Reading a Helical Binder Against Acyl Carrier Protein

A serine at the tip of a helix is the signature of bacterial acyl carrier protein, where it anchors the arm that carries growing fatty acid chains. That serine lay at one edge of our site, a stretch of exposed hydrophobic side chains bordered by acidic ones. Every structure and every change in binding described here came from a computational model, and none was measured.

The target had this sequence: MADIETRVKEIIAEQLKVDDVANVTNEASFIDDLGADSLDTVQLIMELESEFDIEIPDEESTKIKTVQDAIDFIKANAK

The starting design, a 77-residue minibinder, had this one: MSKEEKREERKERVREIALEIFLELRRIRHEFVREVDRIAEKLGVPEDERRKIKSEIFEFFSRIRKLIPRFLEEVLQ

Predicted starting complex, target first:
Amino acid sequence: MADIETRVKEIIAEQLKVDDVANVTNEASFIDDLGADSLDTVQLIMELESEFDIEIPDEESTKIKTVQDAIDFIKANAK
Amino acid sequence: MSKEEKREERKERVREIALEIFLELRRIRHEFVREVDRIAEKLGVPEDERRKIKSEIFEFFSRIRKLIPRFLEEVLQ
Repeated sequence: MADIETRVKEIIAEQLKVDDVANVTNEASFIDDLGADSLDTVQLIMELESEFDIEIPDEESTKIKTVQDAIDFIKANAK
Repeated sequence: MSKEEKREERKERVREIALEIFLELRRIRHEFVREVDRIAEKLGVPEDERRKIKSEIFEFFSRIRKLIPRFLEEVLQ
């Protein structure tokens, strides 16, 4: 769990070019708080899929809007 | 329309094209993974080996995905 959360935040910081990973809080919105646009969001989703060897269906990917949303989905689906 | 406004419209159009490419790439990957798994299962490949095959496909498509921005940057320059 801690490894998944930490790894997810590292990926988000890298993909969205967030200078300080401490700003990637669990409640942060990719678009509203971290400055992502639609392209950034798709690239982030694809990177998470590749890192954790999961496929995120389109219906689920549209629900992943915050850091916590990503963590929750990956914990439930990465095995 | 100012030169600056036209440059910004071009950037947005290019980003819209990139978005469509990435969405299509995800769709193609999904279909490819599904078909490879279906064929491997019919050939009797064990589930643990099929999972390894899927992981390799994810990695392959990740490498392809990362090439797209480089190509678009060259076209824009």

The binder's first helix laid Ala18, Leu19, Phe22 and Leu23 over the target's Ser38, Leu39, Val42 and Gln43, while its Arg15 paired with the target's Asp37 and Asp40. The second helix reached the target's Met46, Glu47 and the loop from Asp53 to Glu55. Each trial edited the binder and was compared with the best design so far, which I call the parent sequence.

We begin with Arg26Val, on the first helix. The arginine lay against the target's Met46, formed salt bridges with Glu49 and Asp58, and hydrogen-bonded to the backbone of Ile56. Given this edit, the binder was predicted to bind far worse. The model could not place it on the target with confidence, so there were no new contacts to read. A short, uncharged valine presumably could not reach or satisfy that acidic cluster.

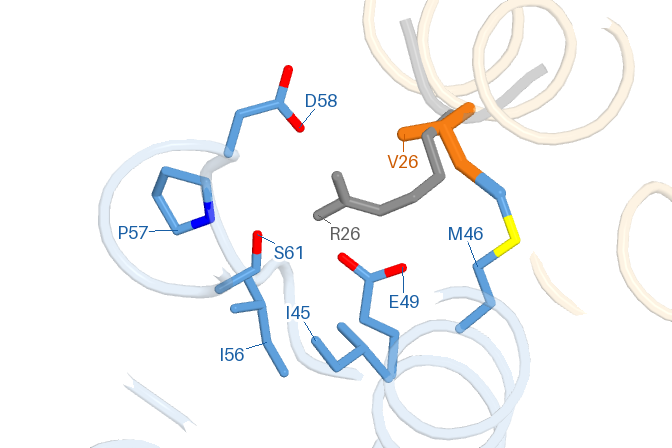
Arg26Val near the target's Met46, Glu49, Ile56 and Asp58, with the old side chain in gray, the new one in orange and target residues in blue. In every panel, a dashed line is a polar contact in that particular model; the text follows the consensus of the predictions, so the two can differ.

Leu23Met changed a first-helix residue that rested on the target's Val42. In this binder, the edit did not appreciably alter predicted binding. Methionine only grazed Val42, and the binder's His30 switched its hydrogen bond from the target's Glu55 to Glu49. Another hydrophobic side chain was apparently tolerated, but the leucine stayed.

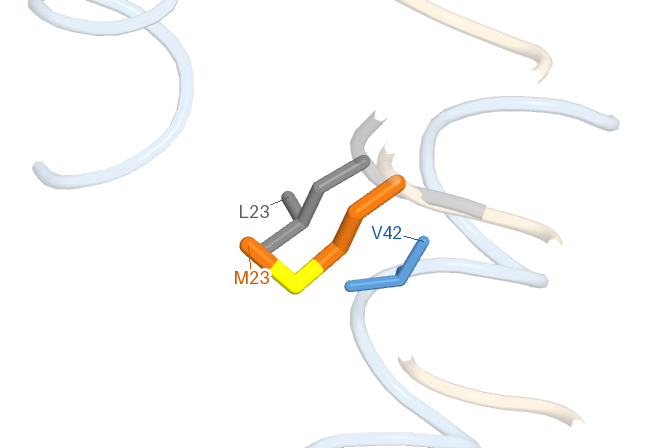
Leu23Met beside the target's Val42.

Phe60Leu involved a second-helix residue with no lasting contact with the target. Under this edit, computed binding was essentially unaffected. Leucine made no steady contact either, which probably explained the indifference, although the binder's Arg51 drew near the target's similarly charged Lys79. The edit was set aside.

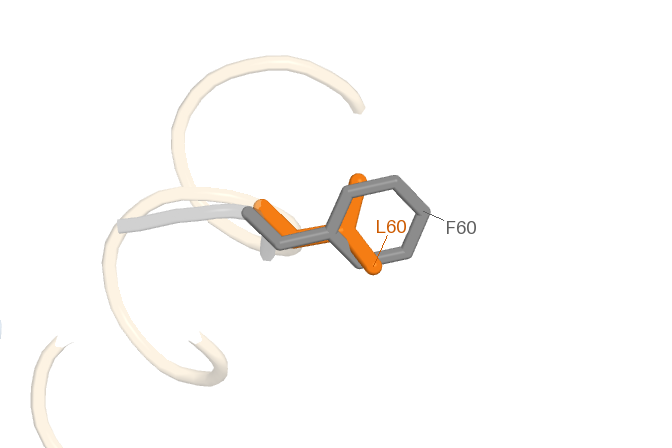
Phe60Leu, with no target residue close enough to draw.

His30Ser replaced a first-helix histidine that both leaned on the target's Glu55 and hydrogen-bonded to it. The edit seemed to leave modelled affinity intact. Serine kept the hydrogen bond without the packing, suggesting that the ring itself contributed little. The parent sequence stood.

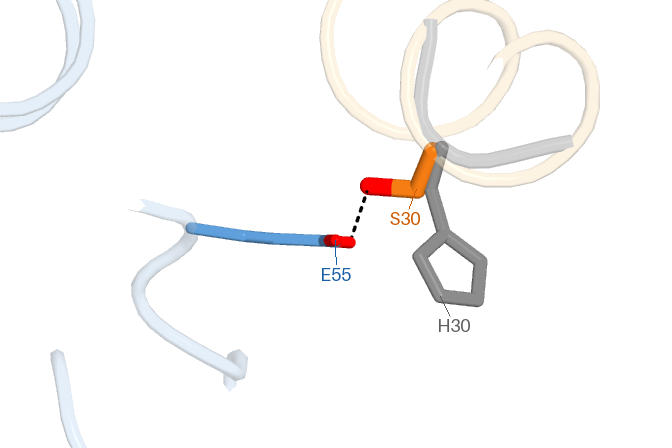
His30Ser next to the target's Glu55.

Ile39Gln lay farther along the first helix, where the isoleucine had no consistent partner on the target. Engineered into the parent sequence, it roughly preserved predicted binding. Glutamine likewise stayed clear of the target. Elsewhere, the binder's His30 lost its hydrogen bond to the target's Glu55 at no evident cost. This edit was not kept.

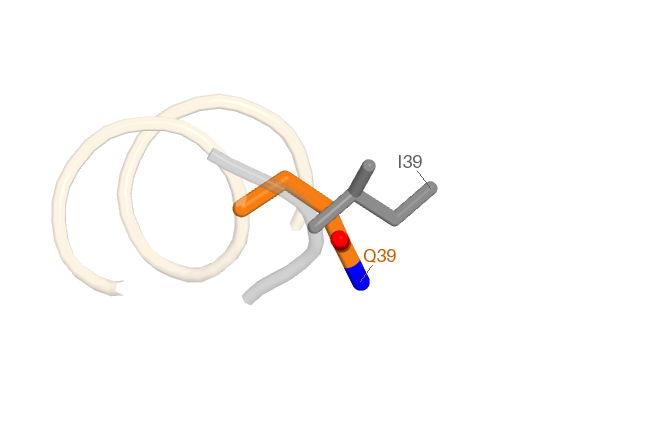
Ile39Gln, with no target residue within drawing distance.

Next came Arg26Lys + His30Ser + Phe32Met. The arginine engaged the target's Met46, Glu49, Ile56 and Asp58, the histidine met Glu55, and the phenylalanine had no steady partner. As a result of these edits, computed affinity increased, and all three entered the parent sequence. Lysine reproduced the arginine's contacts, serine retained the bond to Glu55, and methionine stayed off the interface. The contacts did not explain the gain, and no single edit could claim it.

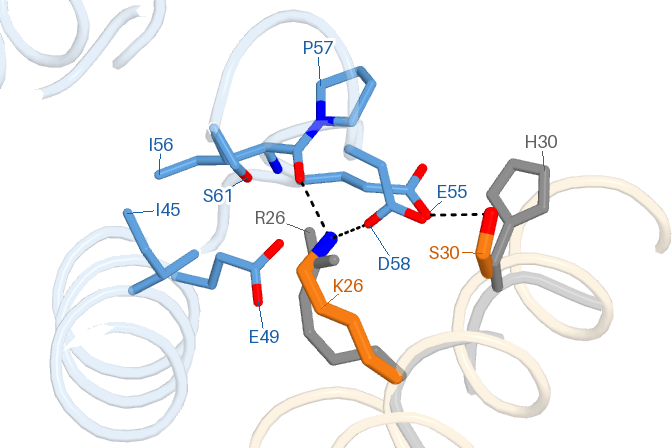
Arg26Lys and His30Ser among the target's Glu49, Glu55, Ile56 and Asp58.

Phe58Leu altered the second-helix ring that covered the target's Asp53, Ile54 and Glu55. With leucine there, the binder was expected to bind worse, and the edit was dropped. Leucine reached Asp53 and Ile54 but not Glu55, while the target's Met46 traded its contact with the binder's Lys26 for one with Phe22. The smaller side chain probably covered this loop less fully than a broad ring did.

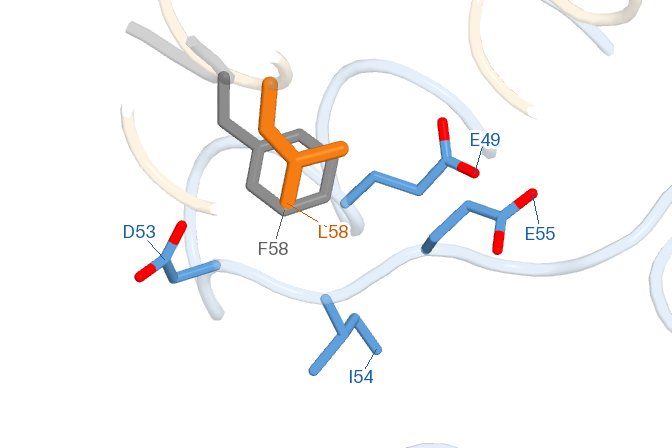
Phe58Leu facing the target's Glu49, Asp53, Ile54 and Glu55.

Pro69Asn changed a second-helix proline that only brushed the target's Gln43. In this binder, the edit greatly boosted predicted binding, and it joined the parent sequence. Asparagine hydrogen-bonded to Gln43, and the binder's Phe22 gained contact with the target's Met46, although Phe58 let go of Asp53. Amide side chains pair well because each can both donate and accept hydrogen bonds. Removing a proline, which lacks the backbone NH that a helix uses, may also have helped.

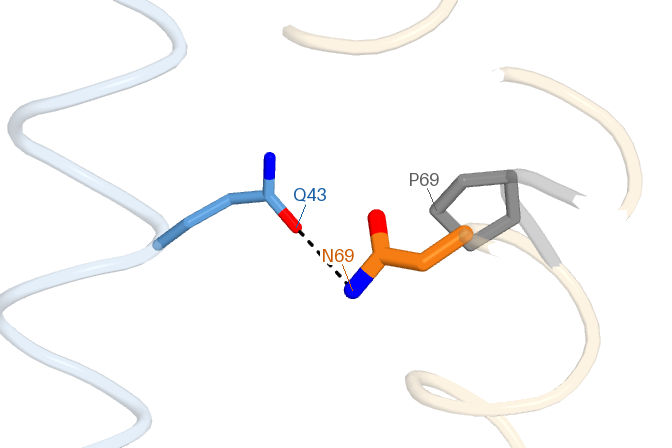
Pro69Asn beside the target's Gln43.

Lys26Arg restored the original residue where lysine was touching the target's Met46, Glu49, Ile56 and Asp58. Under this edit, modelled binding was about the same, so lysine remained. Arginine made the same contacts, and the binder's Arg65 added a hydrogen bond to the target's Gln43. Either long, positive side chain appeared to serve, which made lysine alone an unlikely source of the earlier three-edit gain.

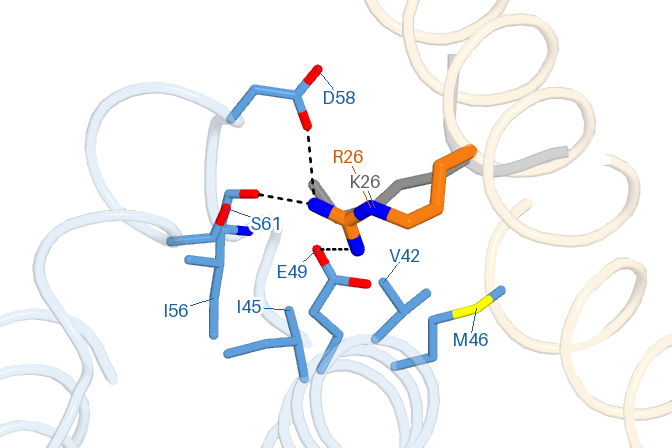
Lys26Arg amid the target's Met46, Glu49, Ile56 and Asp58.

Val33Leu lengthened a first-helix side chain that scarcely reached the target's Glu55. The edit seemed to enhance predicted affinity and was carried forward. Leucine settled against Glu55, and the binder's Phe58 regained the target's Asp53. A glutamate has a nonpolar stem beneath its charge, and the extra reach may have let leucine lie along it. Leucine also tends to suit a helix better than valine.

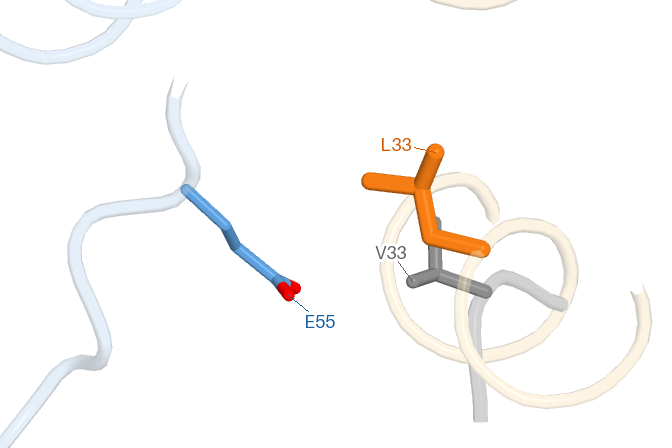
Val33Leu next to the target's Glu55.

Arg29Asn removed a first-helix arginine that formed a salt bridge with the target's Glu49. Engineered into the parent sequence, it tightened computed binding and was retained. Asparagine itself found no steady partner, but the second helix gained some: Phe58 met the target's Ser50, and Arg65 hydrogen-bonded to Ser50 and the backbone of Met46. With the binder's Lys26 already serving Glu49, the arginine may have been dispensable, and losing its bulk perhaps let the second helix seat better.

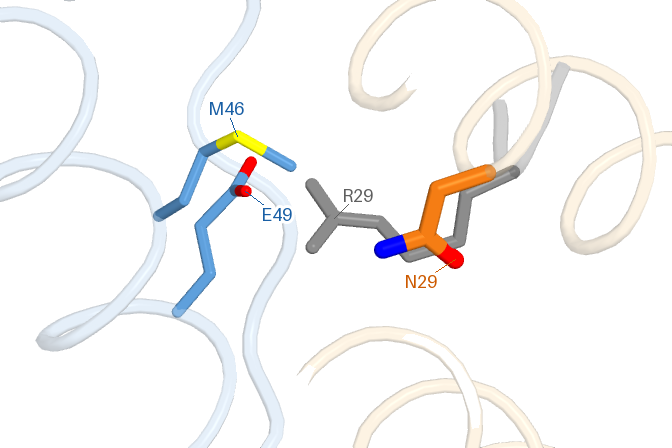
Arg29Asn near the target's Met46 and Glu49.

Then came Phe22Leu + Leu23Gln + Ser55Thr. The phenylalanine spanned the target's Leu39, Gln43 and Met46, the leucine sat on Val42, and the second-helix serine hydrogen-bonded to Asp53. As a result of these edits, predicted affinity fell sharply, and they were discarded. Leu22 missed Leu39, Gln23 hardly met Val42, and Thr55 only skimmed Asp53. The binder's Phe58 and Arg65 also lost contacts, though its Ser62 gained a bond to the target's Ser50. Thinner hydrophobic coverage was a plausible cause, but the blame could not be divided.

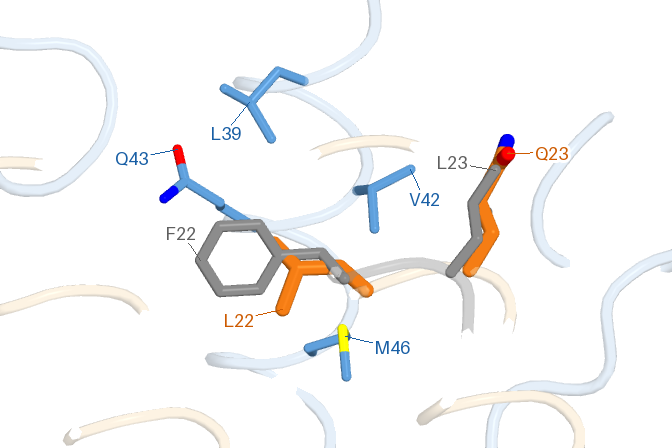
Phe22Leu and Leu23Gln over the target's Leu39, Val42, Gln43 and Met46.

Lys26Arg + Arg34Ser + Arg65Lys involved both helices. Lys26 occupied its acidic cluster, Arg34 grazed the target's Glu55, and Arg65 packed against Met46, paired with Glu47 and hydrogen-bonded to Ser50 and the Met46 backbone. Given this set, the binder was predicted to bind far worse, so the parent sequence stood. Arg26 kept the lysine's contacts, Ser34 had no steady ones, and Lys65 kept the packing and salt bridge but neither hydrogen bond. The binder's Leu33, Ser55 and Phe58 lost contacts too. Since Lys26Arg had been neutral earlier, suspicion fell on the other edits, particularly the loss of arginine's branched, hydrogen-bonding tip at position 65, but neither was tested alone.

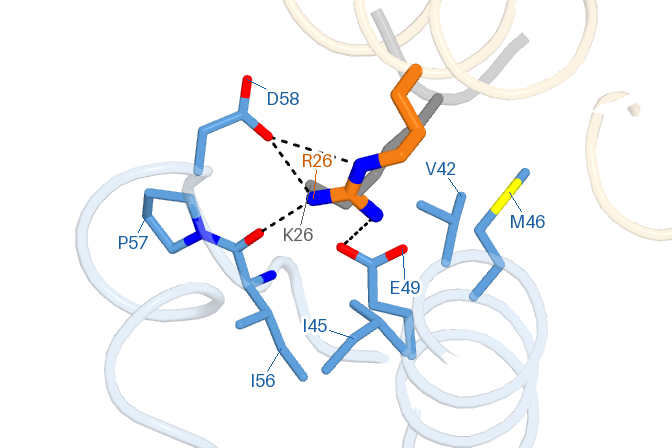
Lys26Arg with the target's Met46, Glu49, Ile56 and Asp58 around it.

Phe58Asn replaced the ring that by now lay across the target's Glu49, Ser50, Asp53 and Ile54. In this binder, the edit greatly reduced modelled binding and was rejected. Asparagine made only glancing contact with Ser50 and Asp53, and the binder's Leu33, Ser55 and Arg65 each lost an interaction. Together with the leucine result, this suggested that the patch favored a large nonpolar face, even though it was lined mostly with polar residues.

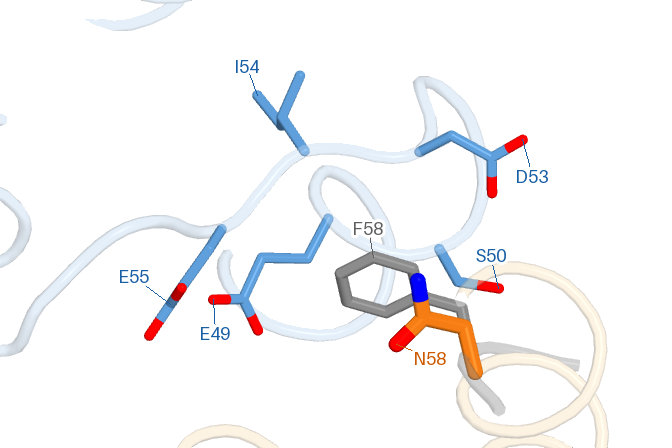
Phe58Asn facing the target's Glu49, Ser50, Asp53 and Ile54.

Lys26Tyr exchanged the lysine that touched the target's Met46 and Ile56 and formed salt bridges with Glu49 and Asp58. Under this edit, predicted binding was worse, and lysine stayed. Tyrosine packed against Ile45, Met46, Glu49 and Asp58 and hydrogen-bonded to the backbone of Ile56 and Asp58, but the salt bridges vanished. The binder's Arg15 and Leu19 also slipped off the target's Leu39, and Ser30 lost its bond to Glu55. Reach without positive charge appeared to be insufficient.

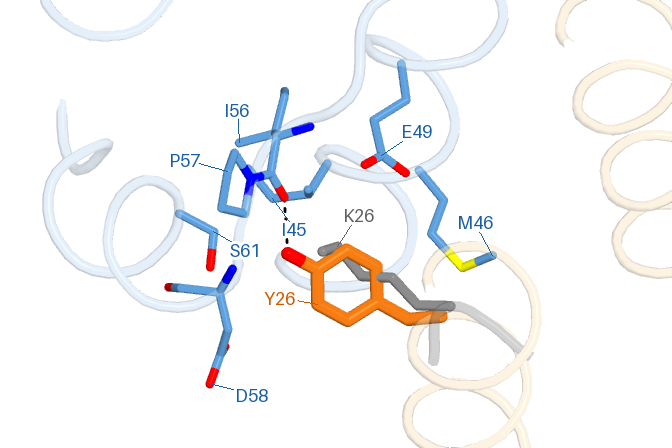
Lys26Tyr among the target's Ile45, Met46, Glu49, Ile56 and Asp58.

Leu25Phe enlarged a first-helix residue that just brushed the target's Met46. The edit seemed to diminish computed affinity and was not adopted. Phenylalanine came no closer to a real contact, and the binder's Arg65 lost its bond to the target's Ser50. The extra bulk may have disturbed the helices, but the contacts offered no clear explanation.

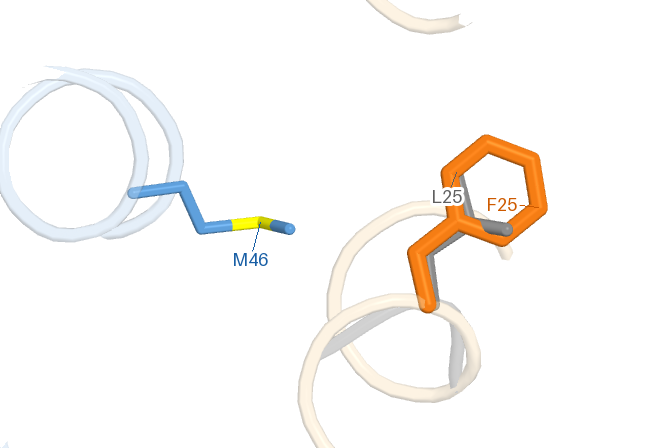
Leu25Phe near the target's Met46.

Leu33Ile rearranged the side chain resting on the target's Glu55. Engineered into the parent sequence, it largely preserved predicted binding, and leucine was kept. Isoleucine only skimmed Glu55, but the binder's Ser30 now packed there, perhaps compensating. The binder's Arg65 again lost its bond to the target's Ser50, so that loss alone probably did not explain the preceding result.

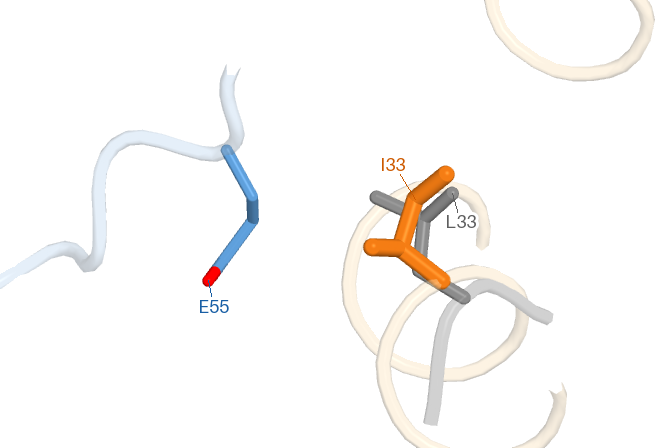
Leu33Ile beside the target's Glu55.

Phe22Leu + Lys26Tyr + Arg34Tyr changed the phenylalanine over the target's Leu39, Gln43 and Met46, the lysine between Glu49 and Asp58, and the arginine at the fringe of Glu55. As a result, expected affinity decreased steeply, and the set was discarded. No reliable bound arrangement emerged. Lys26Tyr had been unfavorable alone and probably contributed, while the roles of the other edits remained unknown.

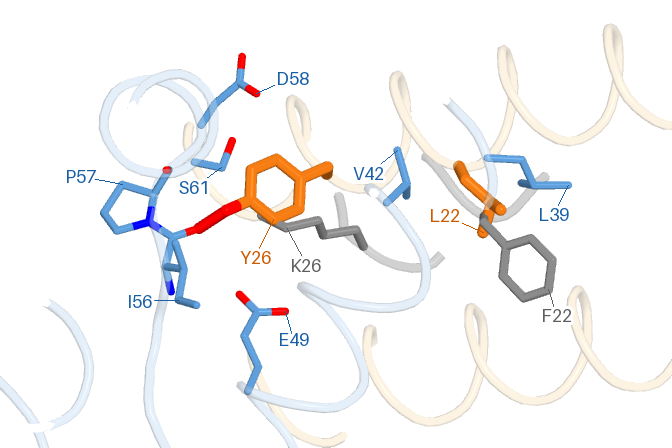
Lys26Tyr and Phe22Leu near the target's Leu39, Val42, Glu49, Ile56 and Asp58.

Phe22Met replaced that same ring over the target's Leu39, Gln43 and Met46. Given this edit, the binder was predicted to bind much as before, and phenylalanine stayed. Methionine held Leu39 and Gln43 but not Met46, and the binder's Arg65 lost its bond to the target's Ser50. A long, flexible hydrophobic side chain could apparently stand in for the ring.

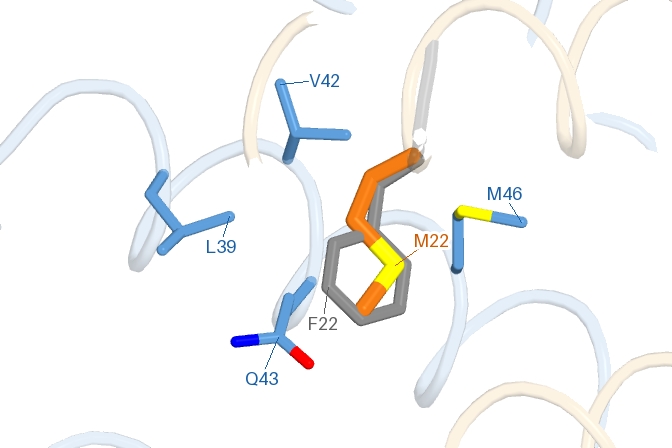
Phe22Met over the target's Leu39, Val42, Gln43 and Met46.

The best design overall carried Arg26Lys + Arg29Asn + His30Ser + Phe32Met + Val33Leu + Pro69Asn. Its interface was modelled with confidence, and it was predicted to bind far better than the starting design.

Its sequence was: MSKEEKREERKERVREIALEIFLELKRINSEMLREVDRIAEKLGVPEDERRKIKSEIFEFFSRIRKLINRFLEEVLQ

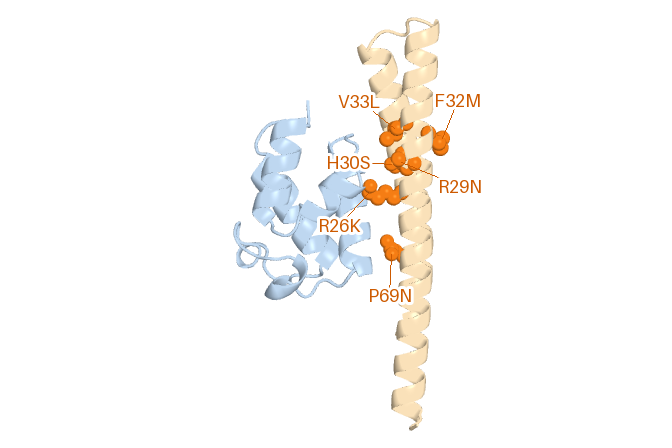
The whole final complex, with the target in pale blue, the binder in pale orange and side chains that differ from the start as orange spheres.

So what did this target want? The predictions favored a long, positive side chain at binder position 26, lysine or arginine, between the target's Glu49 and Asp58. They favored phenylalanine at 58 against the target's Ser50 and its neighboring loop, and asparagine over proline at 69, opposite Gln43. Phenylalanine or methionine at binder position 22 and leucine or methionine at 23 suited the hydrophobic patch around the target's Leu39 and Val42, while leucine or isoleucine served at 33, beside Glu55. The binder's Arg65 looked worth keeping, though it was never changed alone, and its Arg15, Ala18 and Leu19 held their places untested.

The predictions argued against uncharged replacements at binder position 26, smaller or polar ones at 58, and added bulk at 25. Nor did they reward every salt bridge to this acidic target: at position 29, they favored an asparagine with no steady contact over an arginine paired with the target's Glu49.